# Substitutions in an antibody Fv directed at GlpE

The binder covered a partly acidic loop and a neighbouring helix on the thiosulfate sulfurtransferase GlpE from Jeotgalicoccus. All structures and binding effects described here were predicted, and none was measured.

Target sequence: MEVNINEVKNLLKEENVEILDVREPQELVDDGYIEGTHHIPMSEFDVETVPLDKSKKYYVMCLAGGRSARVVEYMEKCGFDATNLEGGIKAYTGEKLYK

Starting Fv: VH: EVQLQQSGAELVKPGASVKLSCTASGFTLEVHNIHWVKQRPEQGLEWIGRILYFLGTAKYDPKFQGKATITADTSSNTAYLQLSSLTSEDTAVYYCARFKDEAYWGQGTTLTVSS VL: DIVLTQSQKFMSTSVGDRVSVTCKASQNIGNRLAWYQQKPGQSPKALIYSGKNRFSGVPDRFTGSGSGTDFTLTISNVQSEDLAEYFCQQGYEPPYTFGGGTKLEIK

Modelled complex:
């Protein structure tokens, strides 16, 4: 199941929801990031070390949705509730922050 | 039921390479990382590394960089540990394991490196 | 690398006693510590994960405690079958290092 990236501001208001940005650190510098998201690079995404909570609903984003879809598939196989944010930062029309 | 079945004992000559196997049943390598651990009586337990199938990458203790290569084959649900340029220091029991709240250890594989 | 120190290499006790095996981490690892039992000639068996959580099938006389840097495995009402070596392992960050082990002897 996918949700459009431009729903992210509404999702951030929801109880028990977390948004994961799985881009590499330099991409946040170059392309900006969305306030309120948690940054966990895909290259370091190992459920044995990343403190994820199975009671939460996760939405996952990257540049355009490809990498985040792979992360969602992995998270679901590990028993987490995860949904891909379609379009990624590239399709996001709201305000971005820069580092 | 979870099981980790390791390949049989190996007797090899110095300078050779060996590939040890660890076949999982009751779970898939797509979900649980397989870790490799070396045990020698005087050196205790040493973590070698693990394979993360999701990324197709292995992470190693620096002491084993260049010595160990960890791979996995999901079609056979089997992880592998290859050890190269064997010396007497590589003589040990090698375990595969998964960790955390569902930890389980294979039975171990004895490797003897002798001329 | 995170160093785990088990200061007692050998401990001797009697059936019915209480014994504590300690493990000290070189840095704060939260609750990311596991305990294993290895009987002679066998592979390690998991006892405790996340510092205090007992694995299924582990007798409740085995208790894990501690967090941060100081961890303890307590064996109450020691039984003859508890003759083993006990190892701690940190799961906080790679390399996932082990303590040096504590050999428990039963008189």
């Amino acid at each position: 199941m996918e949700v459009n990236i431009n729903e992210v501001k509404n999702l951030l208001k929801e109880e028990n929801v977390e948004i994961l940005d799985v881009r590499e650190p330099q991409e946040l510098v170059d392309d900006g990031y969305i306030e309120g998201t948690h940054h966990i690079p895909m290259s370091e995404f190992d459920v044995e070390t990343v403190p994820l909570d199975k009671s939460k609903k996760y939405y996952v984003m990257c540049l355009a949705g490809g990498r985040s879809a792979r992360v969602v598939e992995y998270m679901e196989k590990c028993g987490f509730d995860a949904t891909n944010l379609e379009g990624g930062i590239k399709a996001y029309t709201g305000e971005k922050l820069y580092k | 039921e979870v099981q980790l079945q390791q390949s049989g004992a190996e007797l090899v000559k110095p300078g050779a390479s060996v590939k040890l196997s660890c076949t999982a049943s009751g779970f898939t390598l797509e979900v649980h990382n397989i870790h490799w651990v070396k045990q020698r009586p005087e050196q205790g337990l040493e973590w070698i590394g693990r394979i993360l199938y999701f990324l197709g990458t292995a992470k190693y203790d620096p002491k084993f960089q260049g010595k160990a290569t960890i791979t996995a084959d999901t079609s056979s649900n089997t992880a592998y540990l290859q050890l190269s340029s064997l010396t007497s220091e590589d003589t040990a029991v090698y375990y595969c394991a998964r960790f955390k709240d569902e930890a389980y250890w294979g039975q171990g594989t004895t490797l003897t490196v002798s001329s | 690398d995170i160093v785990l120190t088990q200061s007692q290499k050998f401990m001797s006790t009697s059936v019915g006693d209480r014994v504590s095996v300690t493990c000290k981490a070189s840095q704060n690892i939260g609750n990311r510590l596991a305990w294993y039992q290895q009987k002679p000639g066998q592979s390690p068996k998991a006892l405790i994960y996340s510092g205090k959580n007992r694995f299924s099938g582990v007798p409740d006389r085995f208790t894990g405690s501690g967090s941060g840097t100081d961890f303890t495995l307590t064996i109450s009402n020691v039984q003859s079958e508890d003759l083993a070596e006990y190892f701690c392992q940190q799961g906080y960050e790679p390399p996932y290092t082990f303590g040096g082990g504590t050999k428990l002897e039963i008189k």

Residues were numbered sequentially along each chain. At the start, heavy-chain N33, H35 and R50 engaged the target's acidic pair, D46 and E48, while heavy-chain L52, F54 and L55 covered the surface around target M42 and Y74. Each round modified the best design so far, termed the reference, and was compared with it.

## 1. Heavy-chain F54W

F54W, in CDR-H2, was favored by the calculation and became the reference. Tryptophan retained phenylalanine's packing against target M42, R70, V71 and Y74, and also reached F45, hydrogen-bonding to its backbone. This extra reach plausibly outweighed the loss of a backbone hydrogen bond to target R70 and of heavy-chain L52's contact with Y74.

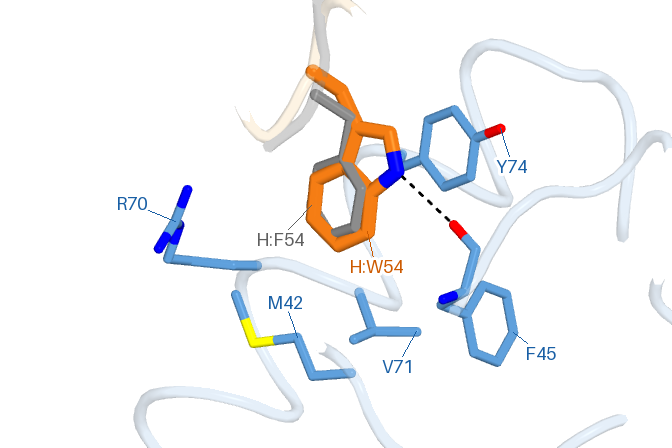
Heavy-chain F54W, with the old side chain gray, the new one orange, and target M42, F45, R70, V71 and Y74 blue. Dashes in these pictures mark polar contacts in a single prediction; the discussion ignores those that don't recur across predictions.

## 2. Heavy-chain W54M

The modelled interaction got weaker with W54M, so tryptophan stayed. Methionine left target M42, F45, R70 and V71 and lay against E73, Y74 and K77. A broad aromatic ring apparently spanned loop and helix better than a slender, flexible chain.

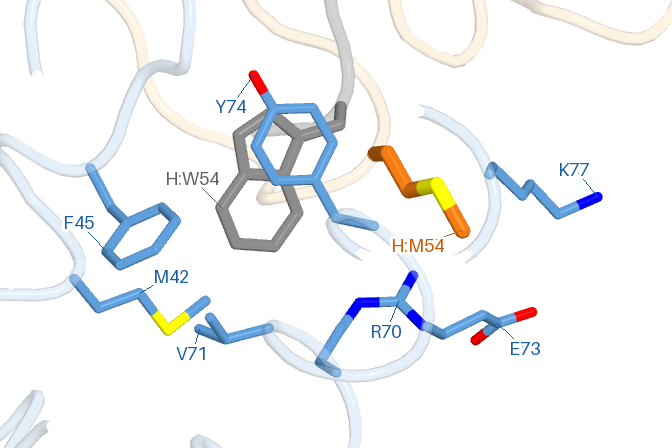
Heavy-chain W54M among target M42, F45, E73, Y74 and K77.

## 3. Heavy-chain N33D

N33D, in CDR-H1, was far inferior by the score and was discarded. Asparagine had hydrogen-bonded to target D46 and E48, whereas the aspartate variant could not be placed reliably. Replacing a hydrogen-bond donor with a negative charge beside these carboxylates probably caused repulsion.

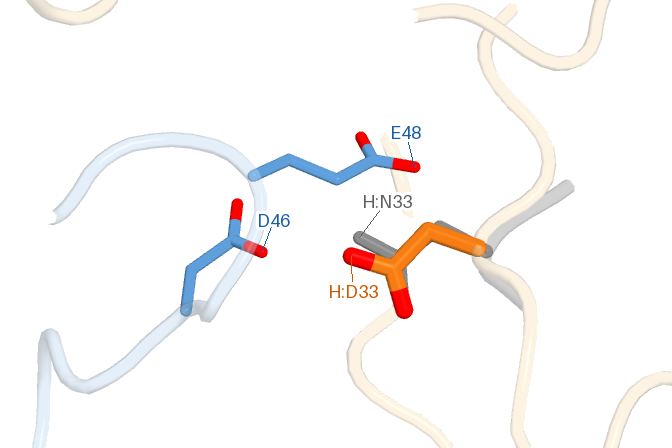
Heavy-chain N33D with target D46 and E48.

## 4. Heavy-chain K100R

With K100R, in CDR-H3, the modelled interaction got stronger, and the substitution was carried forward. Lysine had contacted target E48 and hydrogen-bonded to its backbone. Arginine lay along V47, E48 and C78 and bonded to the C78 backbone instead. It approached the like-charged target K54, but heavy-chain D101 gained a salt bridge to that lysine, perhaps offsetting the repulsion.

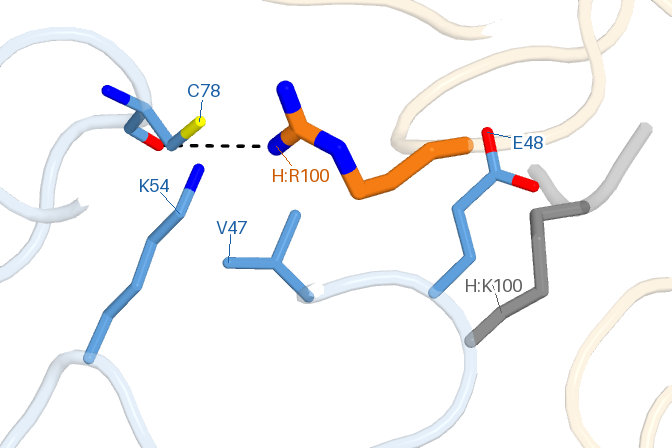
Heavy-chain K100R with target V47, E48, K54 and C78.

## 5. Heavy-chain F99M

The calculation disfavored F99M, in CDR-H3, and the reference stood. Phenylalanine had made no persistent target contact, and methionine only grazed E48. The cost may have been indirect: neighbouring heavy-chain R100 lost its packing against target V47 and C78, although it gained hydrogen bonds to the loop backbone.

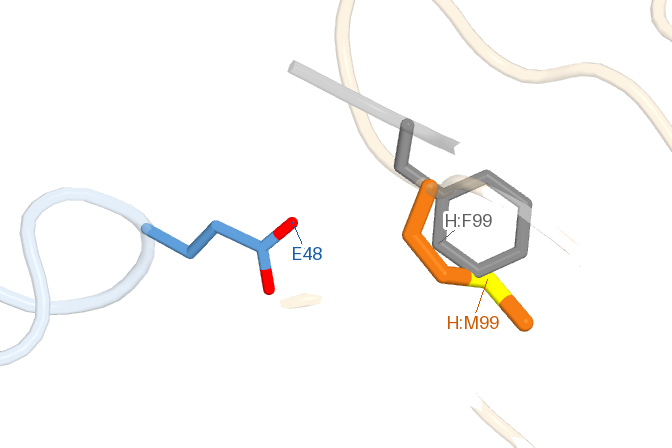
Heavy-chain F99M with target E48.

## 6. Heavy-chain E30D+R50K + light-chain Y96E

Heavy-chain E30D+R50K with light-chain Y96E was inferior by the score and was dropped. In CDR-H1, the shorter D30 lost the salt bridge to target K77. In CDR-H2, K50 kept the bridge to target D46 and added one to E48. In CDR-L3, E96 gave up a hydrogen bond to target T49 and brought negative charge near E48. The bridge from heavy-chain D101 to target K54 also disappeared. Poorer charge pairing overall was a plausible cause, though no substitution was isolated.

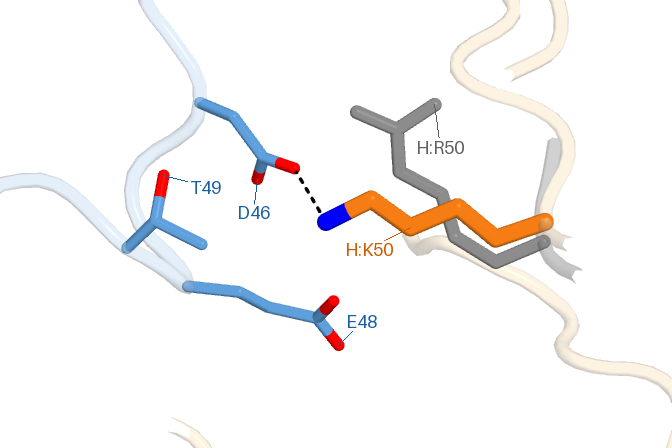
Heavy-chain R50K with target D46, E48 and T49.

## 7. Heavy-chain E30I+L55W + light-chain R32N

Combining heavy-chain E30I+L55W with light-chain R32N weakened the modelled interaction, and none was kept. I30 lost the salt bridge to target K77, and N32, in CDR-L1, lost the hydrogen bond to the target E48 backbone. The binder shifted, with W55 taking the site of heavy-chain W54, which moved toward target E73. The adjacent tryptophans seemed to compete, but this could not be separated from the polar losses.

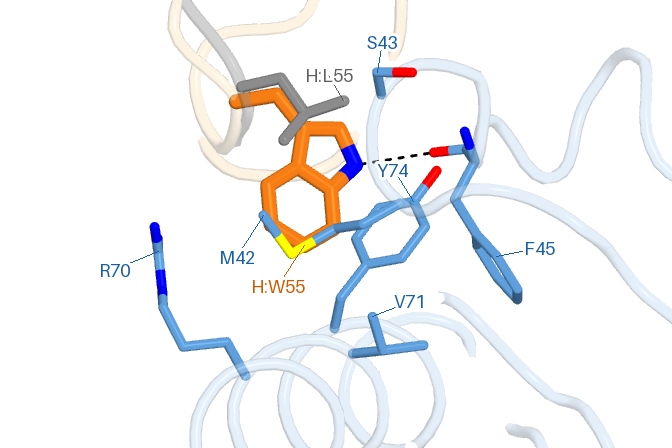
Heavy-chain L55W among target M42, S43, F45, R70, V71 and Y74.

## 8. Light-chain Y92L

Y92L, in CDR-L3, left the score essentially unchanged and was not adopted. Both side chains merely brushed target T49. Light-chain Y96 lost its hydrogen bond to T49, suggesting that this bond contributed little.

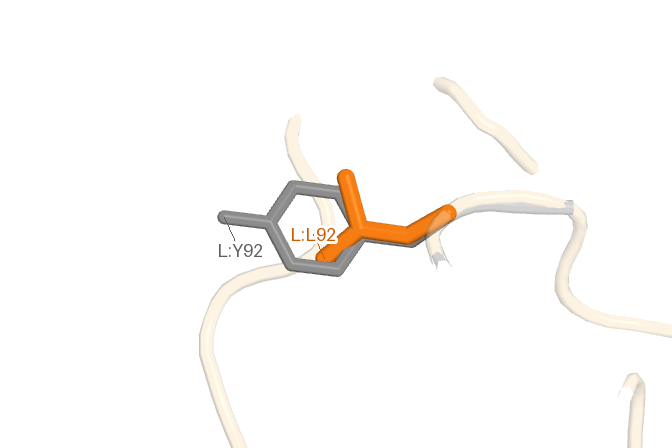
Light-chain Y92L, with no target residue near enough to draw.

## 9. Heavy-chain E30D+L52Q + light-chain N31T

Heavy-chain E30D+L52Q with light-chain N31T was disfavored by the calculation and set aside. Here D30 kept the salt bridge to target K77, and light-chain position 31 remained out of contact. Q52, in CDR-H2, still lay against target D46 and gained a hydrogen bond to the F45 backbone, while heavy-chain W54 lost its own. Heavy-chain V31 and L55 lost packing against target K77 and S43, respectively. Looser packing may have mattered, but no single substitution could be blamed.

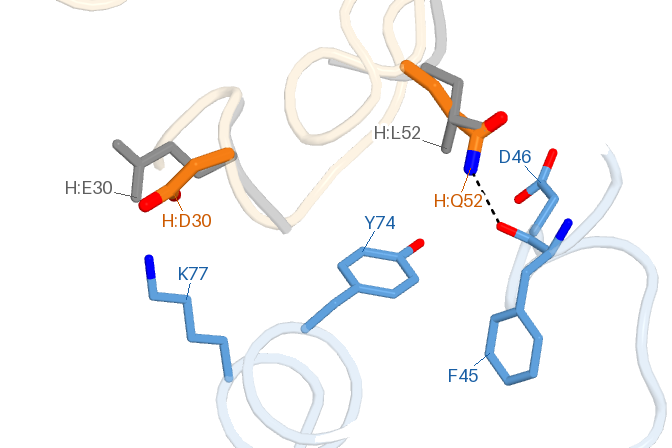
Heavy-chain E30D+L52Q with target F45, D46, Y74 and K77.

## 10. Heavy-chain V31T

The calculation was indifferent to V31T, in CDR-H1, and valine stayed. Valine had rested against target K77 and C78. The similarly shaped threonine kept only K77, at no evident cost.

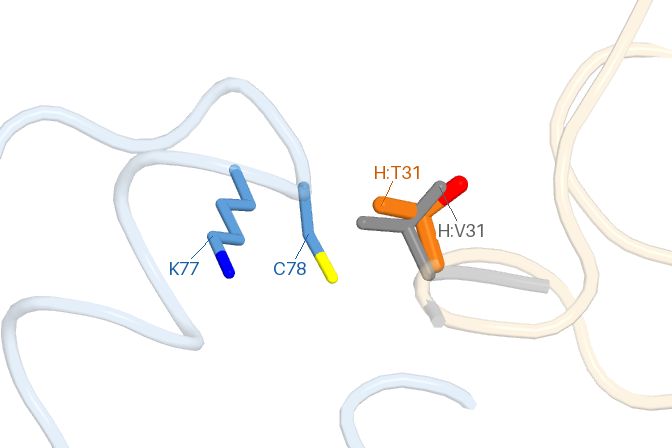
Heavy-chain V31T with target K77 and C78.

## 11. Heavy-chain L55Y

L55Y, in CDR-H2, made the modelled interaction much weaker and was rejected. Tyrosine touched target M42 and S43 just as leucine had, so local contacts did not explain the drop. Farther away, heavy-chain R100 lost packing against target V47 and C78, hinting that the bulkier ring disturbed the wider fit.

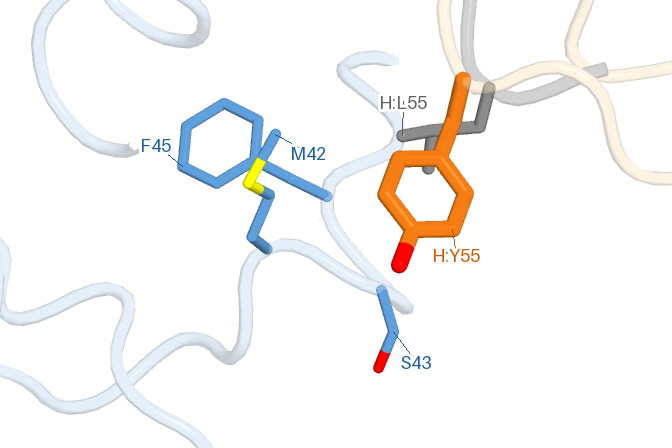
Heavy-chain L55Y with target M42, S43 and F45.

## 12. Heavy-chain R100G

R100G was strongly disfavored by the calculation, and arginine was retained. Glycine lost the contacts with target V47 and C78 and scarcely reached E48. The binder moved, and target E48 exchanged its contacts with the heavy-chain N33 side chain for H32 and the N33 backbone. A long side chain here probably helped fix the binder's orientation.

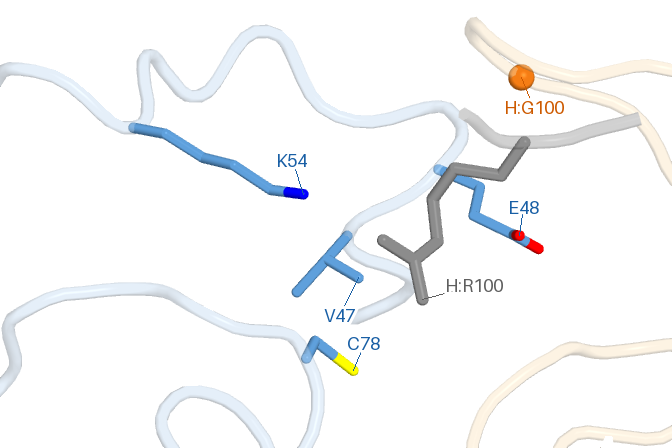
Heavy-chain R100G with target V47, E48, K54 and C78.

## 13. Heavy-chain W54F + light-chain F55Q+P94Y

Heavy-chain W54F with light-chain F55Q+P94Y was superior by the score and became the reference. The restored F54 gave up target F45 but recovered its backbone hydrogen bond to R70, and heavy-chain L52 again met target Y74. Light-chain position 55, in CDR-L2, made no lasting contact before or after.

In CDR-L3, where proline had not engaged the target, Y94 hydrogen-bonded to D46 and lay against D46 and T49. Light-chain Y96 switched its hydrogen bond from target T49 to E48. Additional hydroxyl donors should suit these carboxylates, but the gain could be assigned only to the combination.

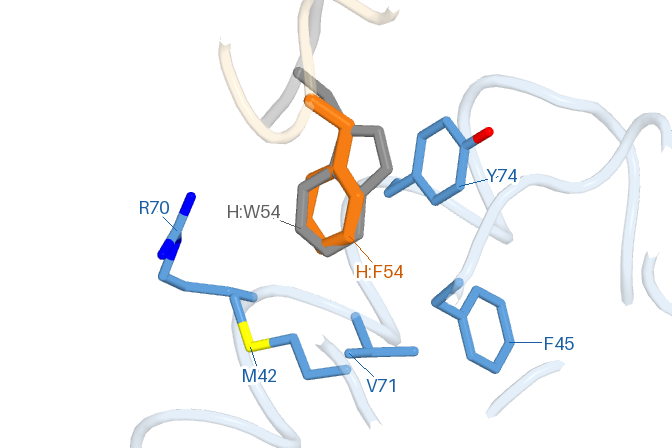
Heavy-chain W54F among target M42, F45, R70, V71 and Y74.

## 14. Heavy-chain V31T

On the new reference, V31T again scored about level and was not kept. Threonine preserved valine's contact with target K77 but not C78, suggesting that the latter was dispensable at this position.

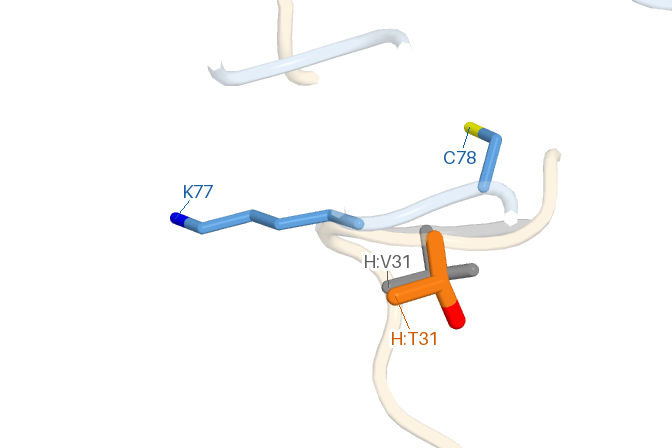
Heavy-chain V31T beside target K77 and C78.

## 15. Heavy-chain F99M

F99M left the modelled interaction about the same, and phenylalanine remained. A glancing contact with target E48 disappeared, as did heavy-chain R100's packing against C78. Unlike in round 5, R100 stayed against target V47, which may explain the tolerance.

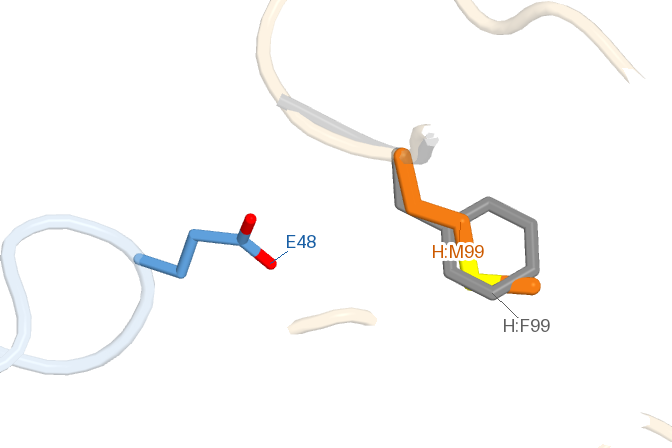
Heavy-chain F99M near target E48.

## 16. Light-chain Y92L

Y92L was neither favored nor disfavored, leaving the reference in place. Leucine, like tyrosine, only skimmed target T49, consistent with a peripheral position.

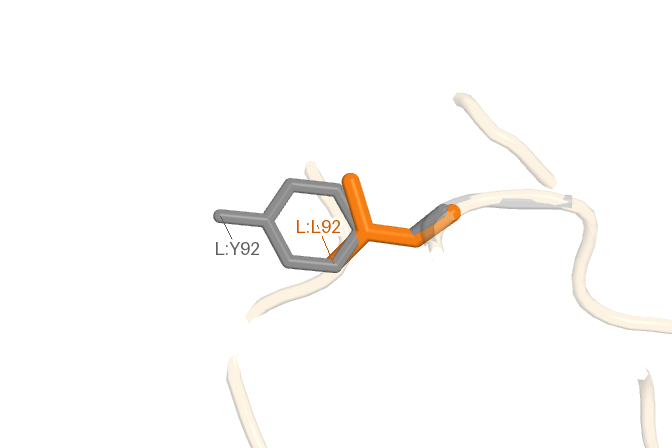
Light-chain Y92L, with no target residue in drawing range.

## 17. Heavy-chain T57S

T57S, in CDR-H2, made no appreciable difference to the score and was not adopted. Neither residue held a target contact, so the missing methyl group presumably mattered little.

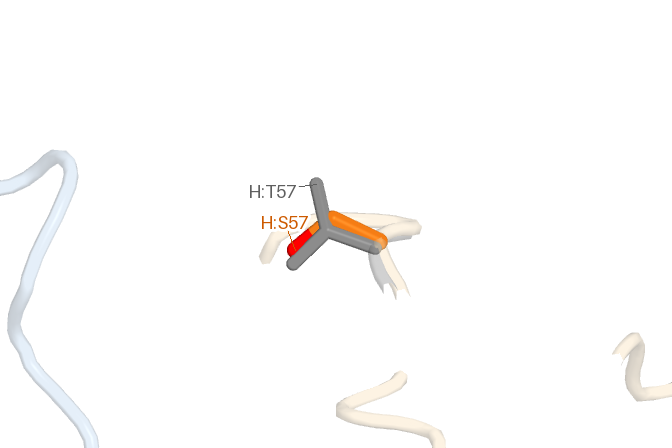
Heavy-chain T57S, with no target residue close enough to show.

## The final design and the target's preferences

The best design came from round 13 and carried heavy-chain K100R and light-chain F55Q+P94Y. It was far superior to the start by the score, and its interface was predicted with confidence.

Final Fv: VH: EVQLQQSGAELVKPGASVKLSCTASGFTLEVHNIHWVKQRPEQGLEWIGRILYFLGTAKYDPKFQGKATITADTSSNTAYLQLSSLTSEDTAVYYCARFRDEAYWGQGTTLTVSS VL: DIVLTQSQKFMSTSVGDRVSVTCKASQNIGNRLAWYQQKPGQSPKALIYSGKNRQSGVPDRFTGSGSGTDFTLTISNVQSEDLAEYFCQQGYEYPYTFGGGTKLEIK

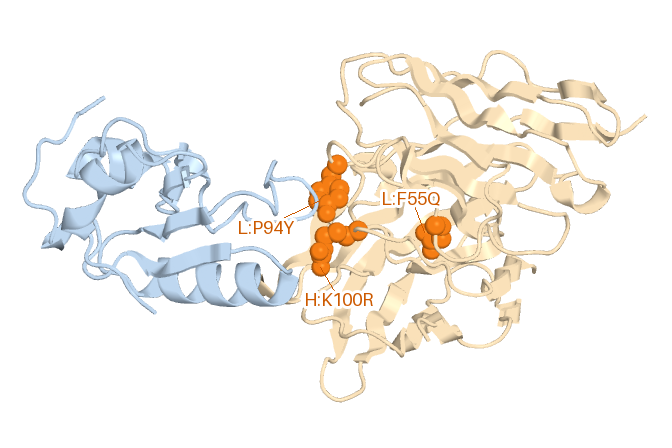
The final complex, with the target pale blue, the binder pale orange, and side chains differing from the start as orange spheres.

The predictions favored hydrogen-bond donors and positive charge around target D46 and E48, supplied by heavy-chain N33, H35 and R50 and light-chain Y94 and Y96. The patch formed by target M42, R70, V71 and Y74 suited an aromatic residue at heavy-chain 54, flanked by leucines at 52 and 55. Tryptophan was preferred in the isolated comparison, although the best combination used phenylalanine. Arginine was favored at heavy-chain 100, reaching target V47 and C78, while acidic heavy-chain E30 and D101 paired with target K77 and K54.

Heavy-chain 31 and 57 and light-chain 92 tolerated the substitutions tried. The predictions argued against negative charge beside the target's acidic pair and, in the heavy chain, against methionine at 54, large rings at 55 and glycine at 100.